The starting design is a nanobody (VHH) that sits with all three CDR loops against its target, an AlpA family transcriptional regulator from Pseudomonadota. All structures and outcomes described here are computed, and none is measured.

Target sequence: MTHINTLPETGFVRERDLIGNAKDAIRGIIPFSHATLWRKVKAEQFPAPVKLSTNVTAWRVEDIRTWISNQV

Starting design: EVQLLESGGGEVQPGGSLRLSCAASGFTIGDYPMSWYRQAPGKQREWVSVIMLTDLTLYAESVKGRFTISRDNAKNTLYLQMSSLRAEDTAVYYCAKLVFLDDNGVERYWGQGTLVTVKP

A model of the two together, with the target as the first chain:
Amino acid sequence: MTHINTLPETGFVRERDLIGNAKDAIRGIIPFSHATLWRKVKAEQFPAPVKLSTNVTAWRVEDIRTWISNQV
Amino acid sequence: EVQLLESGGGEVQPGGSLRLSCAASGFTIGDYPMSWYRQAPGKQREWVSVIMLTDLTLYAESVKGRFTISRDNAKNTLYLQMSSLRAEDTAVYYCAKLVFLDDNGVERYWGQGTLVTVKP
Repeated sequence: MTHINTLPETGFVRERDLIGNAKDAIRGIIPFSHATLWRKVKAEQFPAPVKLSTNVTAWRVEDIRTWISNQV
Repeated sequence: EVQLLESGGGEVQPGGSLRLSCAASGFTIGDYPMSWYRQAPGKQREWVSVIMLTDLTLYAESVKGRFTISRDNAKNTLYLQMSSLRAEDTAVYYCAKLVFLDDNGVERYWGQGTLVTVKP
């Protein structure tokens, strides 16, 4: 199933929205590989995700925006 | 070779509008975050706006609501639409290609700049 890559103004994004999925030709917001994303999360160089439910892990959009603004 | 060529600067009255362009060559503009910075005389270069790969845009608080960043991937060109211009917006405006590093940092590849002057 092709995932349409969208970013809400507020709320949460899943990993595939954040970094995309090359298998499904989905472009992410941040140009990180899966390995890079999780390495940076572990190193506290990227915002940690939150669990929205038992099987749903996501990032707050505002944390992503804040992280980007600190990089520029 | 990465090249960025800004244009569209000039003199404008307060409250006026300008559209800046940044023609890119040597890379595909849609594959990288792109940004505008500006430098007023005697001041440090400051960030203005960024557009990410999925067209997520962010703006410095001082320009939010007045400036719009956009790009045309077919023309390989980045834009900054400026409106409600103020004297404080007078600066040399720079286009930048951003490369997020595996370590904690960002490399910036700069254009030559285009001067915007907001006259009283």

Numbering runs sequentially along each chain, without an antibody scheme. In CDR1, Asp31 forms a salt bridge with target Arg27. CDR2 spans the target's loop around Ile29 and its helix bearing Arg65 and Ile68. CDR3 reaches target Arg39 and Lys40, along with Trp67, Gln71 and Val72 toward the chain's end. Every mutation is in the binder, and each round is compared with the running best, initially this design.

## Round 1: Gly30 and Met52

Gly30 to Asn and Met52 to Asp together make predicted binding far weaker. Gly30 hydrogen-bonds through its backbone to target Arg27, and Met52 rests against target Ile29 and Ile68. The variant has no reliable pose. Burying a carboxylate between isoleucines is plausibly costly, though either mutation could be responsible.

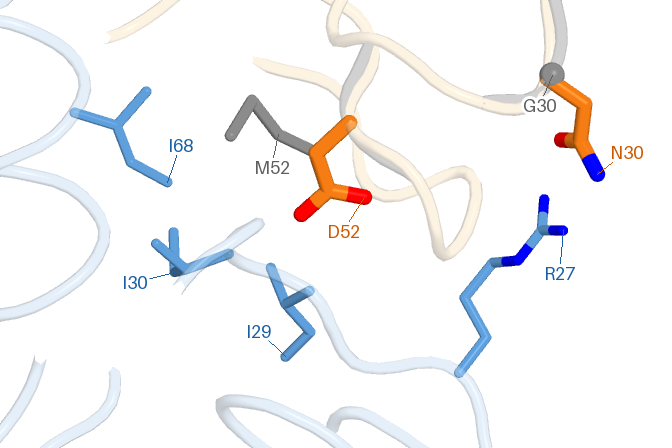
Gly30 to Asn and Met52 to Asp overlaid on the earlier pose, with old side chains gray, new ones orange, and target Arg27, Ile29 and Ile68 blue. The close-ups each come from a single predicted structure, whose polar contacts are dashed; the text counts only contacts that most of the models share.

## Round 2: Arg108

With Arg108 to Ala, computed binding goes down. The arginine hydrogen-bonds to the backbone of target Gln71 and Val72, which a methyl group cannot do. The pose becomes uncertain, suggesting that these bonds help anchor CDR3.

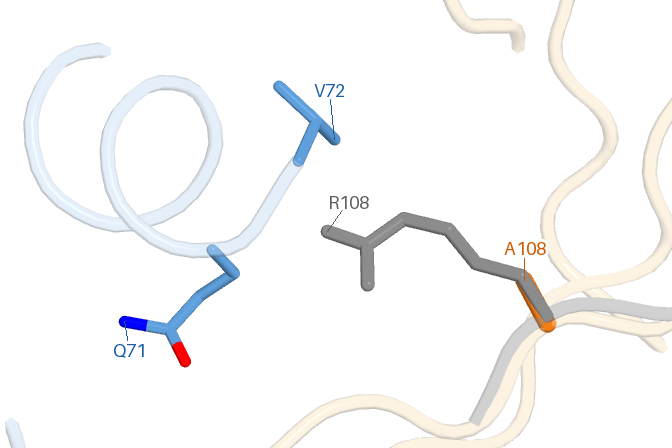
Arg108 to Ala beside target Gln71 and Val72.

## Round 3: Leu58

Leu58 to Trp sends computed binding sharply down. Leucine lies against target Arg65 and Ile68, whereas the tryptophan variant cannot be placed with confidence. The helix surface probably leaves too little room for an indole.

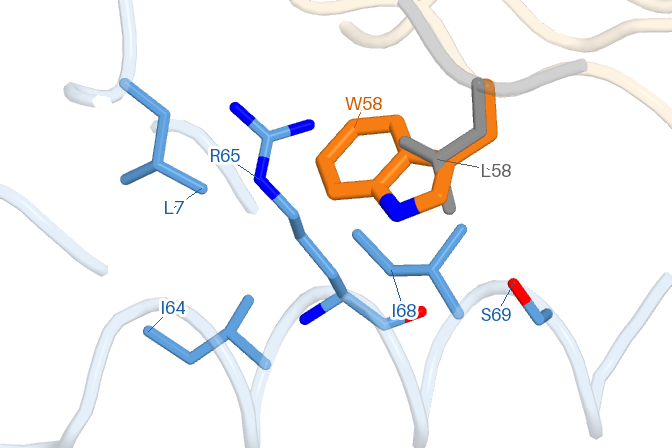
Leu58 to Trp near target Arg65, Ile68 and Ser69.

## Round 4: Phe100

After Phe100 to Val, predicted binding is much weaker. The phenyl ring meets target Trp67 and Gln71, and without it no convincing pose emerges. Short, branched valine probably lacks the reach and broad face this site needs.

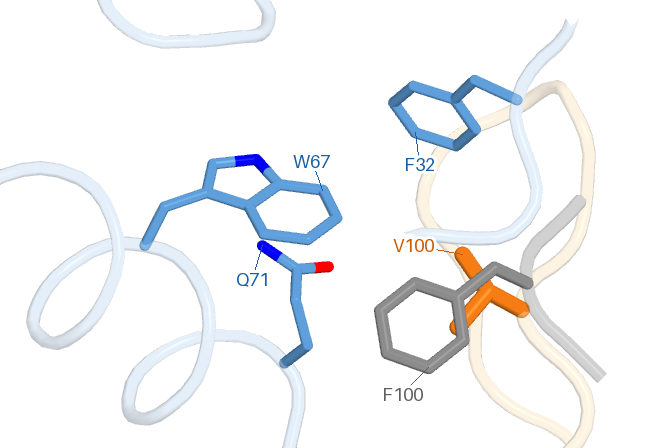
Phe100 to Val with target Phe32, Trp67 and Gln71.

## Round 5: Asp31 and Leu98

Asp31 to Gln with Leu98 to Trp leaves predicted binding about the same. The salt bridge to target Arg27 disappears, while Trp98 presses against target Gln71 and Val72, where leucine only grazes Val72. Loss and gain may cancel, and neither mutation is kept.

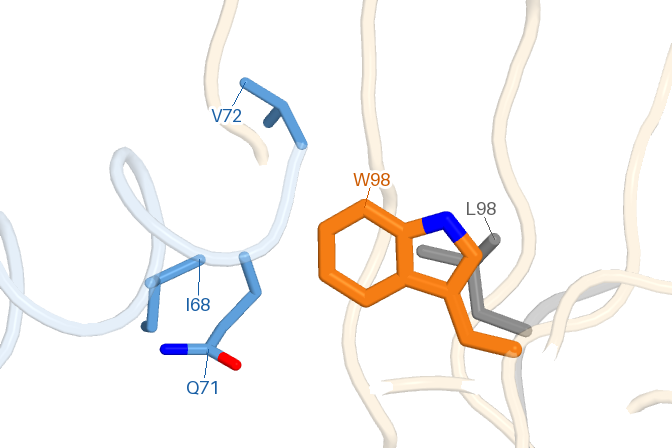
Leu98 to Trp beside target Ile68, Gln71 and Val72.

## Round 6: Met52

Computed binding goes far down with Met52 to Tyr. Flexible methionine fits between target Ile29 and Ile68, but the tyrosine variant has no dependable pose. A rigid ring with a polar tip seems poorly matched to this nonpolar space.

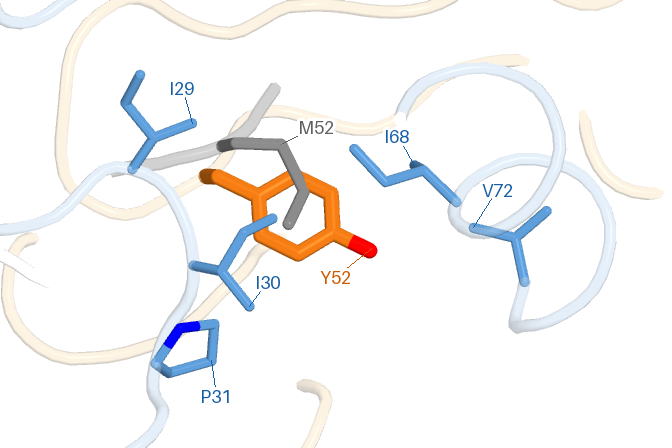
Met52 to Tyr among target Ile29, Pro31 and Ile68.

## Round 7: Leu56

Leu56 to Phe makes predicted binding stronger. The ring keeps leucine's contacts with target Leu7 and Ile29 and also reaches Arg65 and Ile68. This wider packing apparently outweighs the loss of a backbone hydrogen bond from binder Thr57 to target Arg65. The variant becomes the running best.

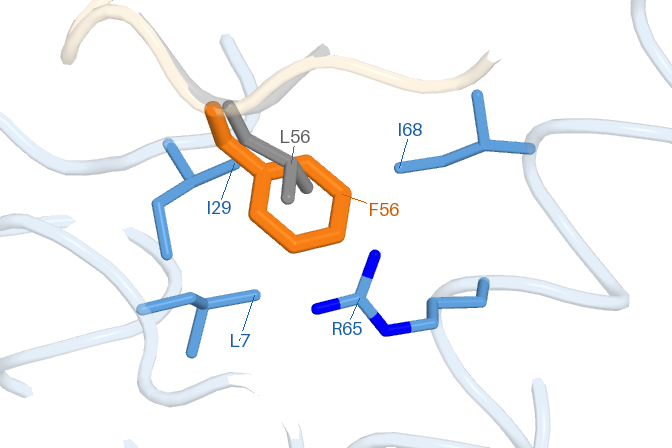
Leu56 to Phe with target Leu7, Ile29, Arg65 and Ile68.

## Round 8: Leu53 and Asp102

Pairing Leu53 to Lys with Asp102 to Gly brings computed binding down. Leu53 lies along target Arg27, Ile29 and Pro31 and shares a main-chain hydrogen bond with Ile29. Lysine only skims this loop, perhaps repelled by the arginine. Gly102 gives up a salt bridge to target Arg39 but bonds through its backbone to Arg39 and Lys40. Either loss could matter.

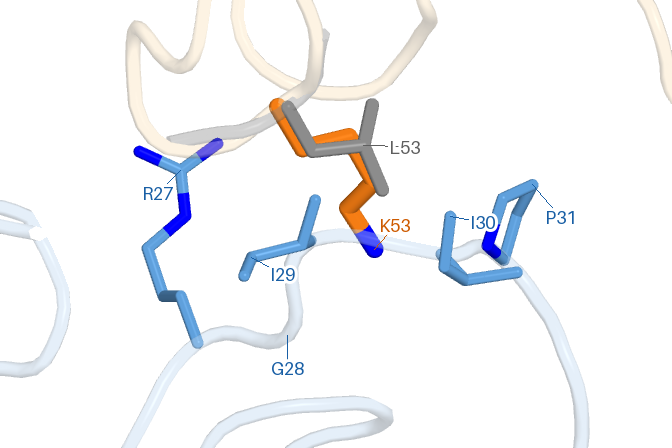
Leu53 to Lys along target Arg27 through Pro31.

## Round 9: Met52 and Phe56

With Met52 to Phe and Phe56 to Asp, predicted binding is far weaker. Both replaced residues touch target Ile29 and Ile68, and the variant cannot be reliably positioned. A stiff ring at 52, a charge at 56, or both may disrupt this hydrophobic cluster.

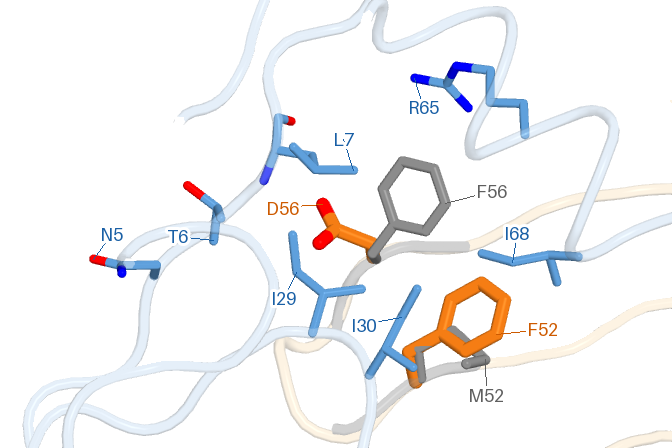
Met52 to Phe and Phe56 to Asp overlaid on the earlier pose, near target Leu7, Ile29, Arg65 and Ile68.

## Round 10: Met52 and Leu101

Met52 to Val plus Leu101 to Tyr drives computed binding steeply down. No trustworthy pose remains. Valine may be too short to bridge target Ile29 and Ile68 as methionine does. Leu101 only brushes target Lys40, but its replacement could also contribute.

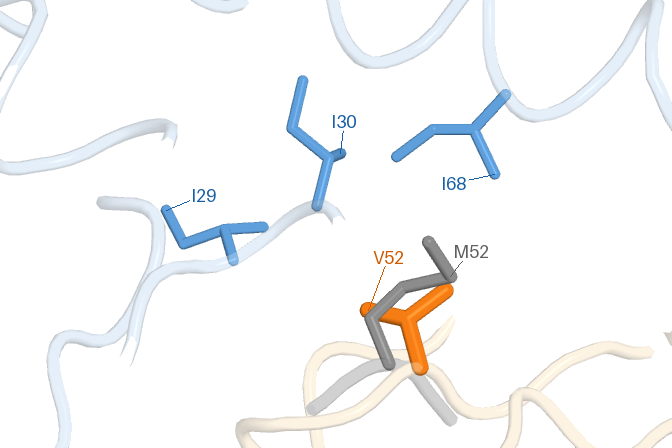
Met52 to Val beside target Ile29, Ile30 and Ile68.

## Round 11: Binder Ile29 and Leu58

Computed binding goes up when the binder takes Ile29 to Val and Leu58 to Val. Binder position 29 has no lasting target contact in either form, and Val58 still meets target Arg65 and Ile68. Binder Thr57 regains its bond to target Arg65 and framework Trp47 reaches target Ser69, although binder Val50 and Leu53 lose some packing. A smaller residue at 58 may let CDR2 settle against the helix, but neither mutation is tested alone. Both are carried forward.

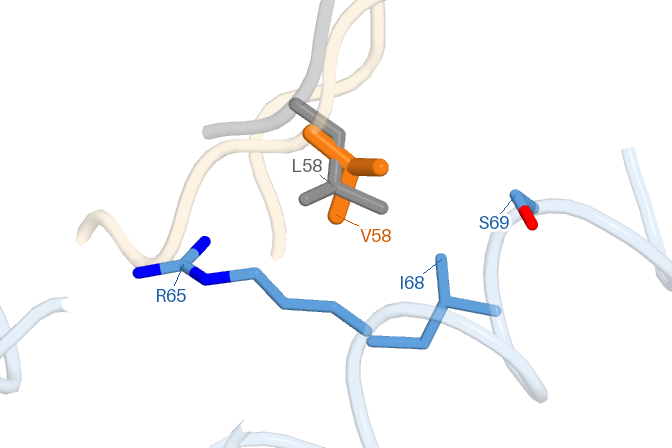
Leu58 to Val with target Arg65, Ile68 and Ser69.

## Round 12: Gly30 and Met52

Gly30 to Glu and Met52 to Leu yield weaker predicted binding. Glu30 keeps the backbone bond to target Arg27, and Leu52 still touches target Ile29 and Ile68. Binder Phe100, however, trades target Pro31 and Gln71 for Ile30, suggesting a shift in fit that either mutation could cause.

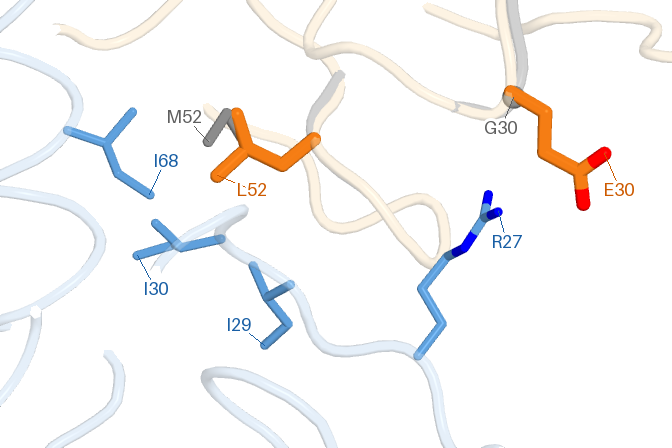
Gly30 to Glu and Met52 to Leu near target Arg27, Ile29 and Ile68.

## Round 13: Asn104

Following Asn104 to Ala, computed binding holds roughly level. A hydrogen bond to target Lys40 is lost, as is binder Phe56's contact with target Leu7. Polar bonds that compete with water often add little, which may apply here. The running best retains Asn104.

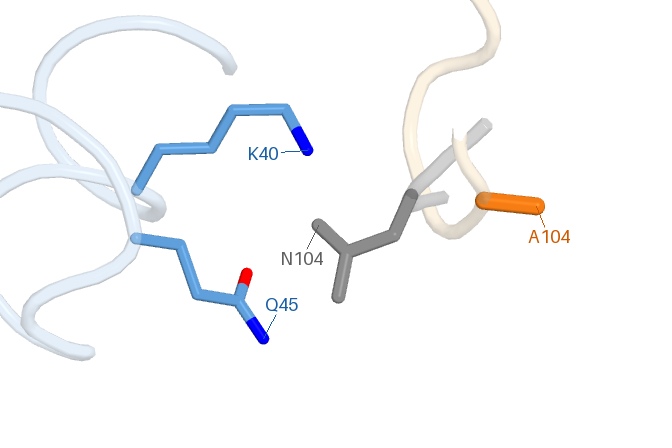
Asn104 to Ala beside target Lys40 and Gln45.

## Round 14: Phe100

Predicted binding is essentially unchanged by Phe100 to Trp. The indole keeps contact with target Pro31, Trp67 and Gln71 and adds Val72, but binder Pro33 and Leu53 lose contacts with the target loop. The site appears to accept either aromatic, and Phe100 stays.

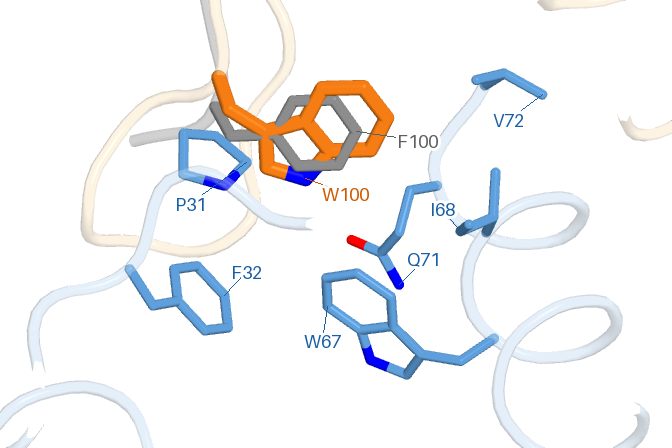
Phe100 to Trp among target Pro31, Trp67, Gln71 and Val72.

## Round 15: Phe56

Phe56 to Tyr takes computed binding down. Tyrosine hydrogen-bonds to target Arg65 but gives up phenylalanine's packing against target Val61 and Arg65, and binder Thr57 loses its backbone bond. The hydroxyl probably keeps the ring from seating fully in a site that prefers nonpolar groups.

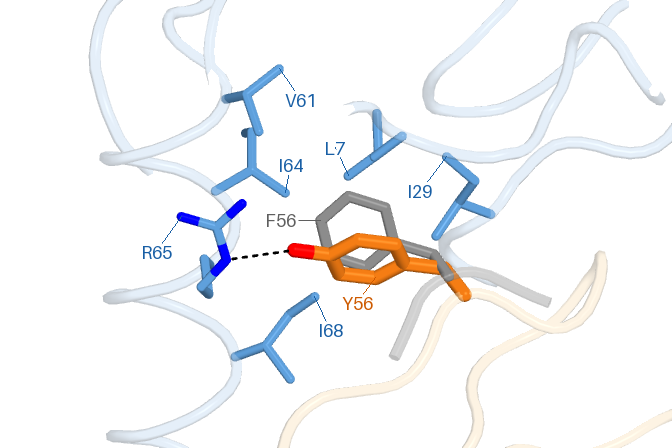
Phe56 to Tyr with target Ile29, Val61, Arg65 and Ile68.

## Round 16: Asp102

With Asp102 to Ala, computed binding stays about where it is. In the running best, Asp102 bonds through its backbone to target Lys40, and alanine does so to both Arg39 and Lys40. The carboxylate therefore seems dispensable, though the mutation is not adopted.

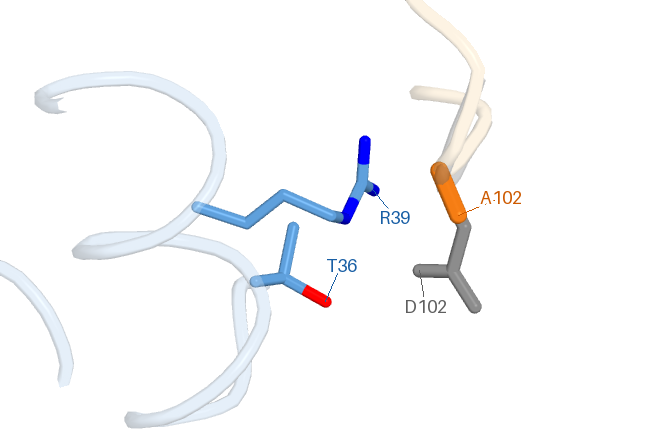
Asp102 to Ala near target Thr36 and Arg39.

## Round 17: Thr54

Predicted binding is stronger after Thr54 to Val. Threonine touches target Arg27 and Gly28, and valine extends this to Ile29. Exchanging a hydroxyl for a methyl preserves size and branching while probably suiting the isoleucine better. Val54 joins the running best.

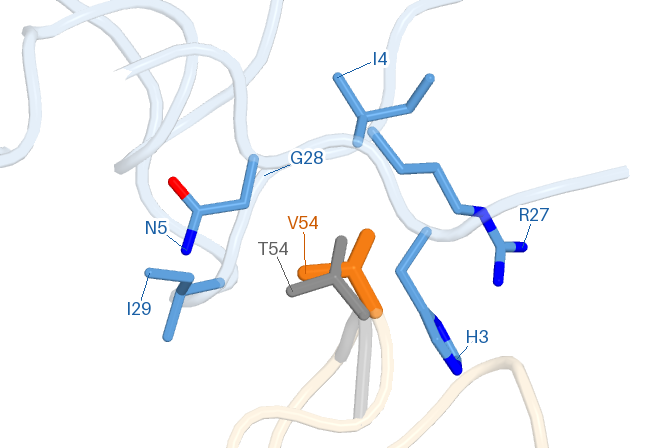
Thr54 to Val beside target Arg27, Gly28 and Ile29.

## Round 18: Met52 and Asn104

Met52 to Asp combined with Asn104 to Tyr makes predicted binding much weaker. Met52 contacts target Ile29 and Ile68, and Asn104 hydrogen-bonds to target Lys40 and Gln45, but the variant's pose is uncertain. Earlier rounds point toward position 52, without excluding a cost from tyrosine's bulk.

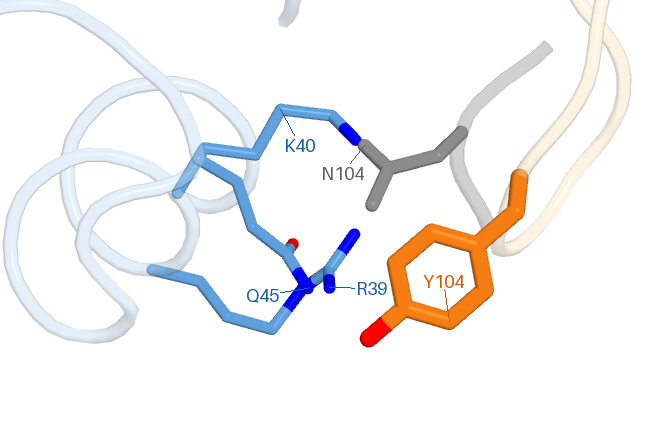
Asn104 to Tyr overlaid on the earlier pose, near target Arg39, Lys40 and Gln45.

## Round 19: Val54 and Asp103

Computed binding goes down with Val54 to Phe and Asp103 to Trp. Phe54 loses valine's contact with target Ile29, and binder Gly30 loses its bond to target Arg27. Trp103 leans on target Arg39 and bonds through its backbone to Lys40, which aspartate scarcely reaches. Bulk at 54 may unsettle the loop contacts, though the two effects cannot be separated.

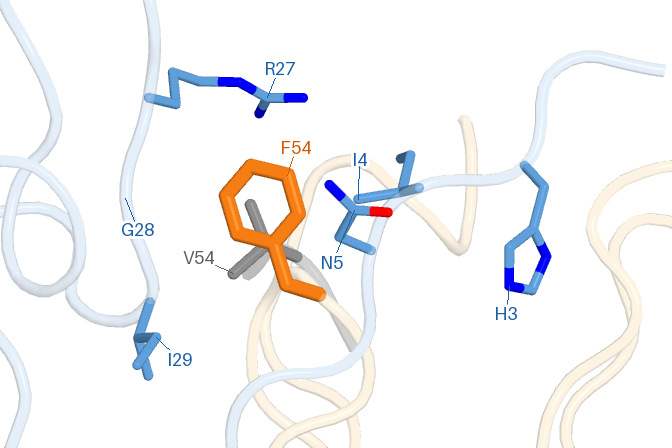
Val54 to Phe with target Arg27, Gly28 and Ile29.

## The final design and what the target wants

The overall best comes from round 17, with predicted binding far stronger than at the start and a confidently modelled interface. The binder carries Ile29 to Val, Thr54 to Val, Leu56 to Phe and Leu58 to Val.

Final design: EVQLLESGGGEVQPGGSLRLSCAASGFTVGDYPMSWYRQAPGKQREWVSVIMLVDFTVYAESVKGRFTISRDNAKNTLYLQMSSLRAEDTAVYYCAKLVFLDDNGVERYWGQGTLVTVKP

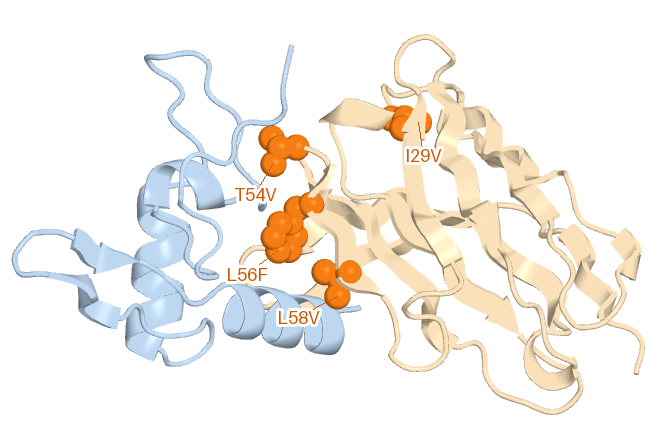
The whole final complex, with the target pale blue, the binder pale orange and side chains that differ from the start as orange spheres.

The predictions favor a closely fitted, nonpolar CDR2 across target Ile29 and Ile68: flexible methionine at 52, compact valine at 54 and phenylalanine at 56. Aliphatic residues also appear suitable at 53 and 58, although the evidence for Leu53 and for Val58 over leucine comes from paired mutations.

In CDR3, they favor an aromatic at 100 against target Trp67 and Gln71, and arginine at 108 to hydrogen-bond to the target's terminal backbone. The side chains at 102 and 104 matter less, since each tolerates alanine.

The predictions argue against replacing Met52, adding polarity at 56, placing a large ring at 58, or shrinking 100 or 108. Less certainly, they also disfavor charge at 53 and bulk at 54.